Student: The target is the tRNA threonylcarbamoyladenosine biosynthesis protein TsaE, from Pseudomonadota.

Target sequence: MTTSSNEAAFASKTIFLADEAEQLALAGAVAKHLKTSFVMLLKGDLGAGKTTFARGFIQASGFDGVVKSPTYTLVEPYAISNDRMCYHFDLYRLADPEELEFTGARDYFNESDVCLIEWPEKAEGFLPPADWICEFSYHDGGRDLTILALSDKGRELMLQVFSYG

Starting minibinder: QNLTELKKKFRKLEKEIRKLVREESGESPEFRADAVIALSLLQDFLQNPSKEETQKKLIDFLESAAEDGNSSAKKMLELAKKILQ

Tutor: All structures and outcomes here are computed predictions, untested by experiment.

Student: What does the binder mutation Gln43Arg do?

Tutor: The mutant ranks worse than the start. Gln43, on helix 2, rests against target Phe16 and hydrogen-bonds to its backbone. Arginine leaves no reliable pose, perhaps because it is too long to make that bond.

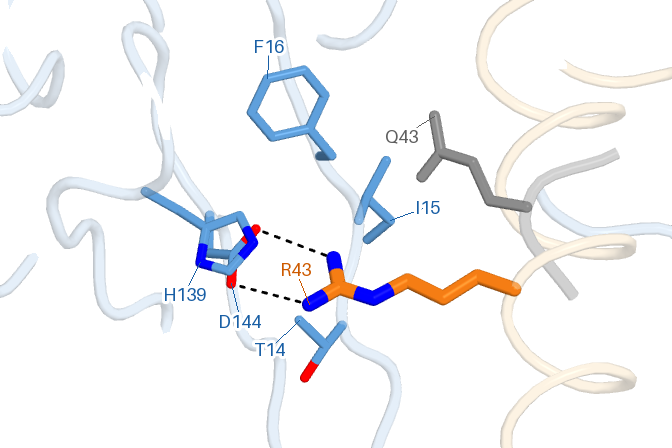
Gln43Arg, with the old side chain gray, the new one orange, and target residues including Thr14 and Phe16 blue. Only one of the repeated predictions is pictured each time, with dashes for its possible hydrogen bonds; some don't hold up in repeat predictions, and the text doesn't count them.

Student: And Ala33Leu, on the same helix?

Tutor: Computed binding drops sharply. Binder Ala33 nestles against target Ala29, whereas the mutant cannot be placed with confidence. A branched, greasy side chain may fit poorly there.

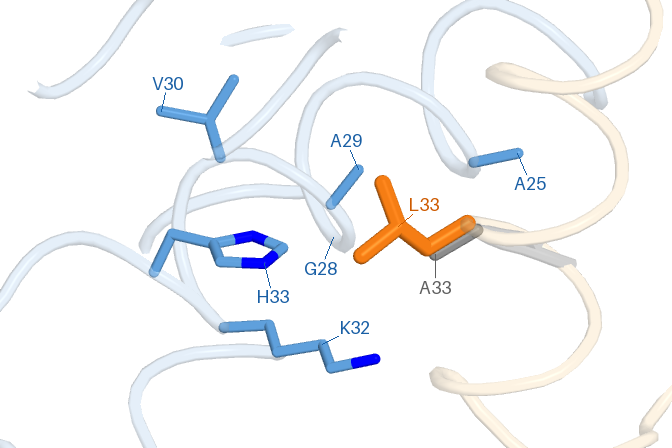
Ala33Leu, overlaid on the earlier pose near target Ala29 and Lys32.

Student: What about Gln43Glu?

Tutor: It ranks far worse, with no dependable pose. Glutamate keeps glutamine's shape but is negative and cannot donate a hydrogen bond, which the backbone of target Phe16 may require.

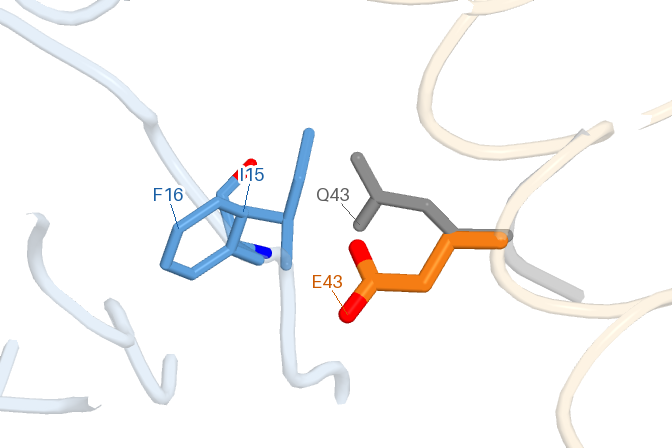
Gln43Glu, overlaid near target Ile15 and Phe16.

Student: Suppose Arg18Tyr, Glu30Ala, Ile37Met and Phe61Tyr come together?

Tutor: They are predicted to destabilize the complex greatly. Binder Arg18 and Glu30 give up the charges that pair with target Glu22 and Lys32, and methionine replaces an isoleucine lying against target Ala29, Val161 and Phe162. Binder Phe61 only grazes the target. The new pose is uncertain, and no one mutation can be blamed.

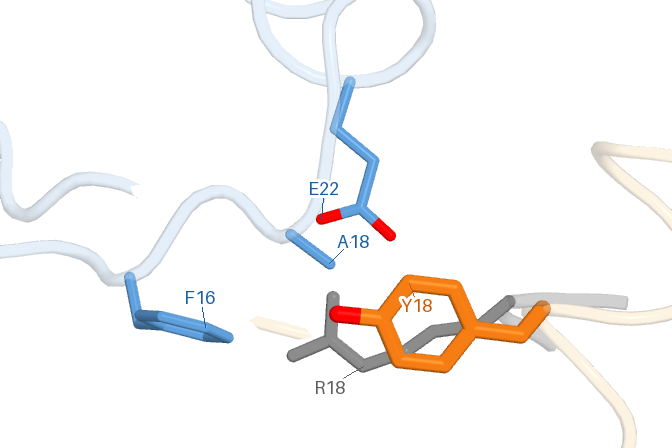
Arg18Tyr, overlaid near target Phe16, Ala18 and Glu22.

Student: How about Arg22Glu, Glu30Ser, Val36Thr and Lys57Gln?

Tutor: Computed binding falls steeply, leaving no clear pose. Binder Arg22 and Lys57 hardly reach the target, so likelier causes are losing the salt bridge to target Lys32 and putting a hydroxyl where valine meets the target's nonpolar Ala25 and Leu26.

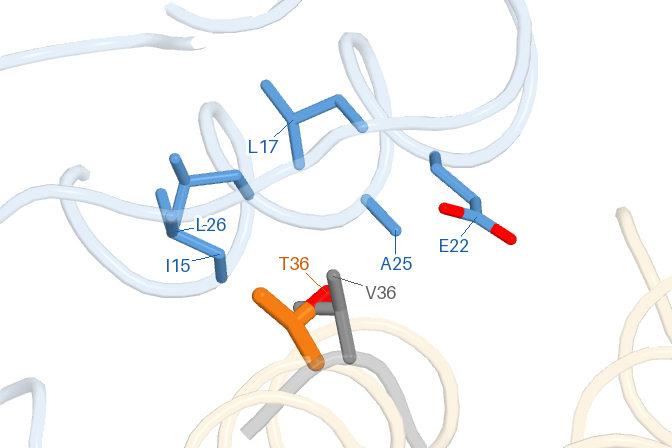
Val36Thr, overlaid near target Ala25 and Leu26.

Student: And Gln43Asp?

Tutor: This ranks far worse, and its placement is unreliable. Aspartate lacks a donor, like glutamate, and is shorter too, so it probably cannot keep the bond to target Phe16.

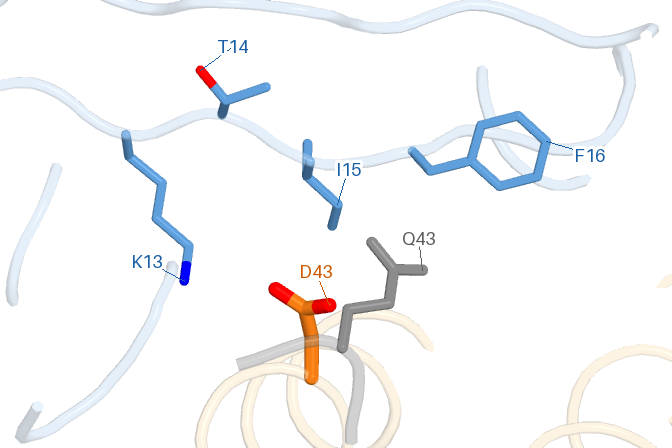
Gln43Asp beside target Lys13 through Phe16.

Student: What happens with Glu30Trp, Val36Tyr, Leu39His and Asp44Phe?

Tutor: Strong destabilization is predicted, without a trustworthy pose. The acids pairing with target Lys32 and Lys13 are gone, and tyrosine may crowd target Ala25 and Leu26. Binder Leu39 only brushes target Glu22, but the effects cannot be separated.

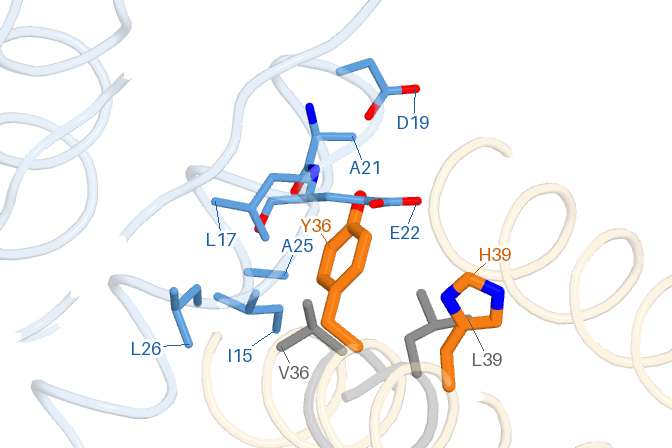
Val36Tyr and Leu39His, overlaid near target Glu22, Ala25 and Leu26.

Student: What does Asp44Glu do?

Tutor: Computed binding goes down. Binder Asp44 forms a salt bridge with target Lys13, while glutamate finds no lasting partner. Binder Ile37 also loses target Val161, and binder Ser40 loses target Ile15. The charge is unchanged, so length seems to matter.

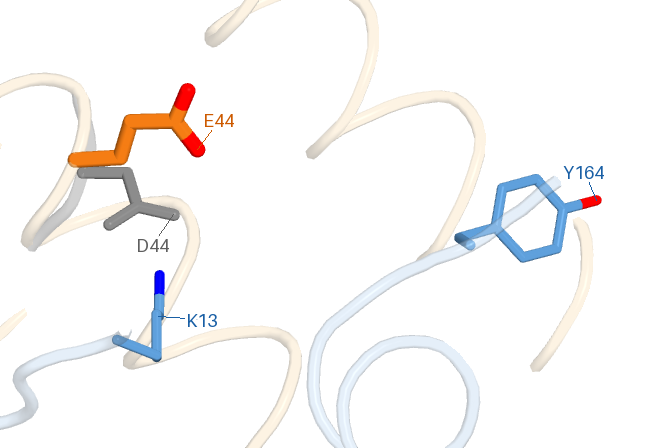
Asp44Glu with target Lys13 and Tyr164.

Student: And Gln47Arg, further along helix 2?

Tutor: It ranks far better and replaces the start as the current lead. Glutamine has no stable contact, but arginine lies against target Thr14 and hydrogen-bonds to its backbone. Its reach and donor groups plausibly extend the hold on that strand, outweighing lost packing between binder Arg18 and target Phe16.

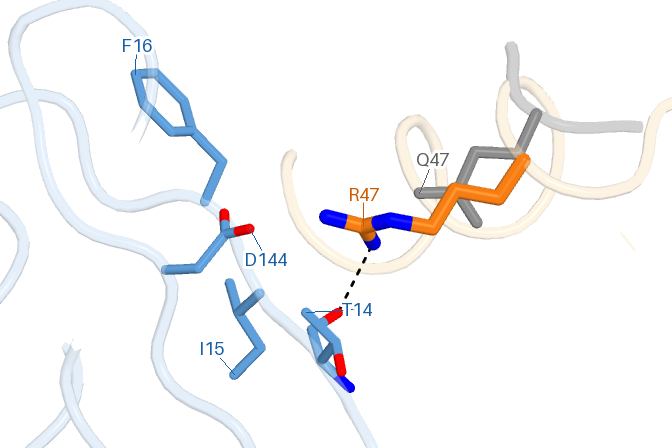
Gln47Arg with target Thr14, Phe16 and Asp144.

Student: From that lead, what about Ile37Gln, Gln43Phe, Asp44Glu and Arg47Lys?

Tutor: Computed binding plunges, and no convincing pose emerges. Both side chains that bond to the backbone of target Thr14 and Phe16 are replaced, a polar group arrives where isoleucine meets target Phe162, and the unfavorable Asp44Glu returns. Any of these could contribute.

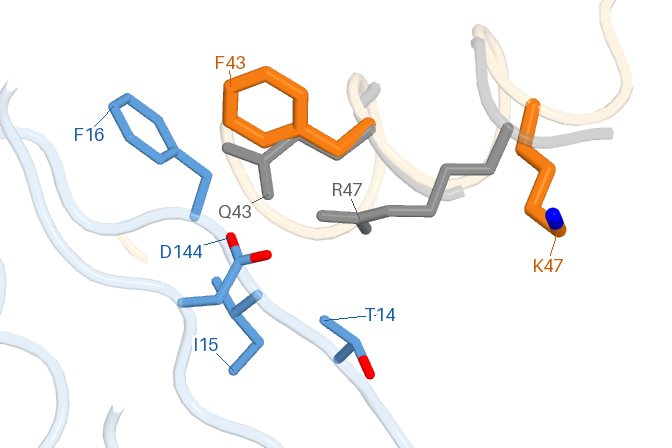
Gln43Phe and Arg47Lys, overlaid near target Thr14 and Phe16.

Student: And Asn2Ser, Arg22Lys, Ala33Glu and Leu42Ile?

Tutor: Together they are predicted to stabilize the complex, and all four join Arg47 in the current lead. Binder Glu33 keeps alanine's contact with target Ala29, adds target Ala25 and Gly28, and forms a salt bridge with target Lys32, which leucine could not offer. Binder Ser40 loses its hydrogen bond to target Lys13. The other three mutated positions make no steady contact, so Glu33 is the likeliest cause, though it is not tested alone.

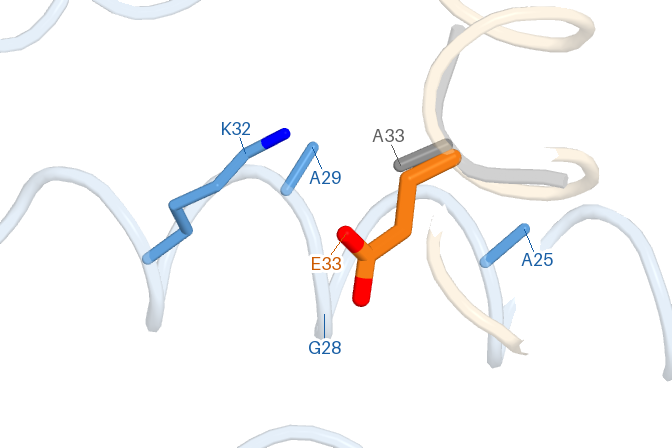
Ala33Glu with target Ala25, Gly28, Ala29 and Lys32.

Student: What about Glu24Gln?

Tutor: The ranking is about the same, so the current lead stays. Neither side chain engages the target from this binder loop.

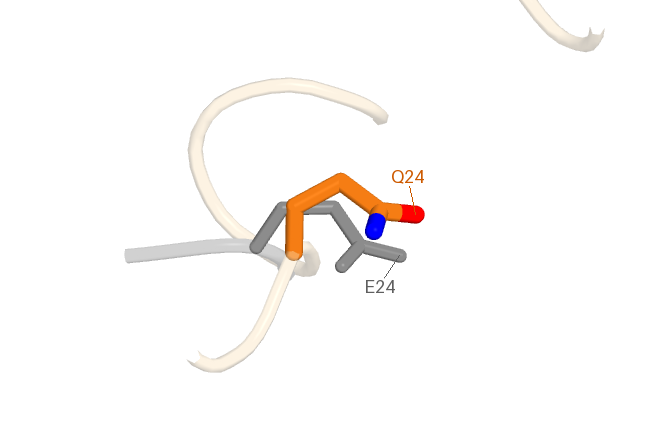
Glu24Gln, with no target residue close enough to draw.

Student: How do Val36Trp, Ile37Tyr, Ser40Glu and Gln43Leu fare?

Tutor: The mutant ranks far worse and has no credible pose. Compact residues facing target Ile15, Leu26, Ala29 and Phe162 become bulky or charged, which probably spoils the fit. Leucine's side chain also cannot hydrogen-bond to target Phe16.

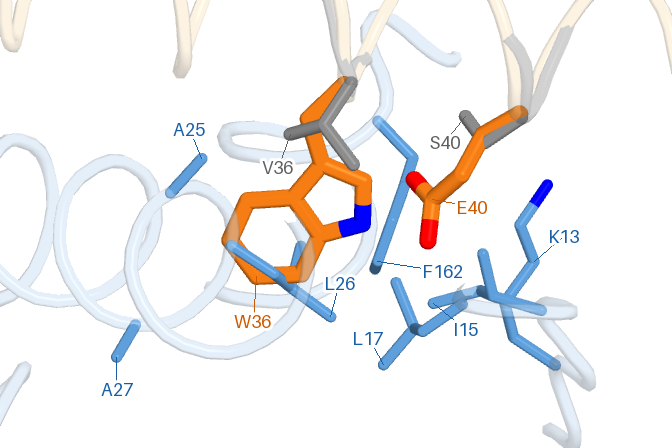
Val36Trp and Ser40Glu, overlaid near target Ile15, Leu26 and Phe162.

Student: And Asp60Glu, on helix 3?

Tutor: Computed binding is essentially unchanged, and the mutation is not kept. Neither acid makes a persistent contact with the target.

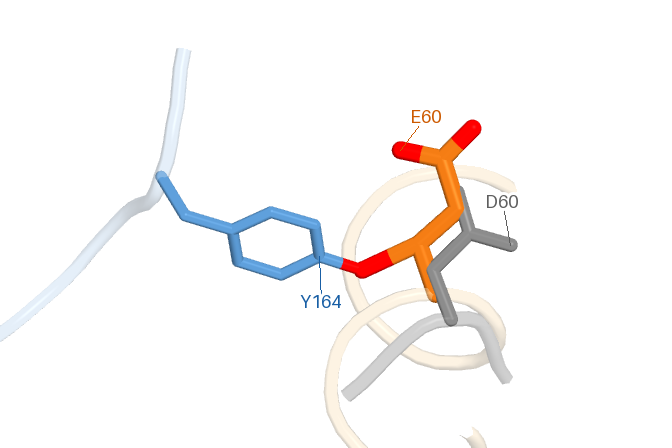
Asp60Glu with target Tyr164.

Student: What of Arg32Ile, Glu33Ala, Val36Ile and Gln43Glu?

Tutor: They are predicted to destabilize the complex severely. Both new isoleucines touch target Glu22, but binder Ala33 cannot pair with target Lys32, and binder Glu43 lets go of target Phe16. Binder Arg18 also loses its salt bridge. The new packing and a restored hydrogen bond from binder Ser40 apparently cannot compensate.

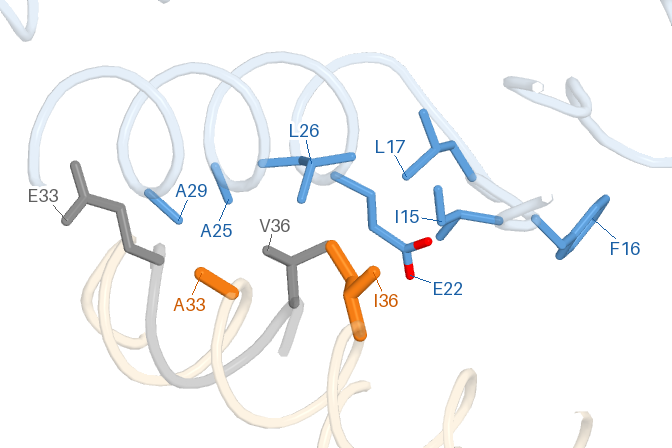
Val36Ile and Glu33Ala with target Leu17, Glu22, Ala25 and Ala29.

Student: And Ile37Leu?

Tutor: It ranks about level with the current lead and is not adopted. Leucine keeps target Ala29 and Phe162 and adds Val161, while binder Ser40 trades contact with target Phe162 for a hydrogen bond to target Lys13. The changes seem to balance.

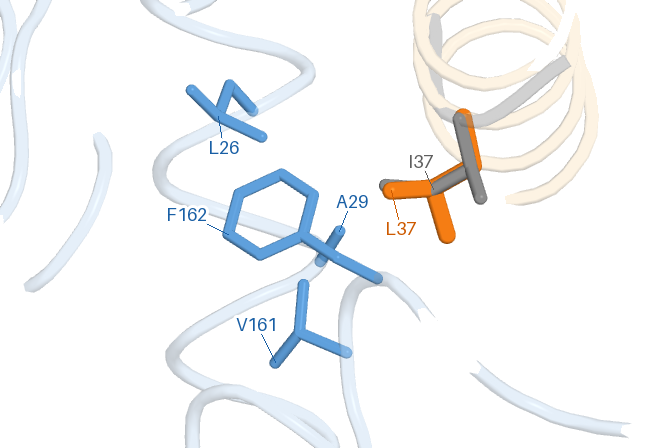
Ile37Leu with target Ala29, Val161 and Phe162.

Student: Which design is best overall?

Tutor: The one carrying Asn2Ser, Arg22Lys, Ala33Glu, Leu42Ile and Gln47Arg, which ranks far better than the start.

Its sequence: QSLTELKKKFRKLEKEIRKLVKEESGESPEFREDAVIALSLIQDFLRNPSKEETQKKLIDFLESAAEDGNSSAKKMLELAKKILQ

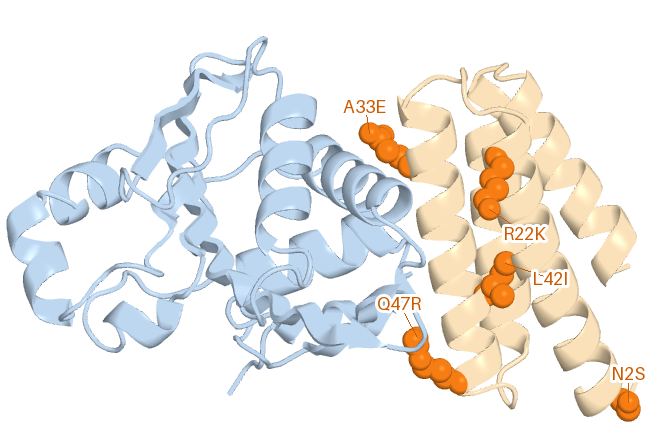
The final complex, with the target pale blue, the binder pale orange, and side chains that differ from the start as orange spheres.

Student: So what does this target want from a binder?

Tutor: The predictions favor an interface carried by helix 2, with a compact middle: valine at 36 against target Ala25 and Leu26, isoleucine or leucine at 37 against target Ala29 and Phe162, and serine at 40 beside target Ile15.

Around that middle, they favor polar side chains with suitable reach. Binder Gln43 and Arg47 hydrogen-bond to the target's strand backbone at Phe16 and Thr14. Salt bridges join binder Glu33 and Asp34 to target Lys32, binder Asp44 to target Lys13, and binder Arg18, from helix 1, to target Glu22.

They argue against acids or arginine at 43, leucine at 33 and the longer acid at 44. Aromatics at 36 and 37 and a charge at 40 also look unfavorable, though that evidence comes only from combined mutations.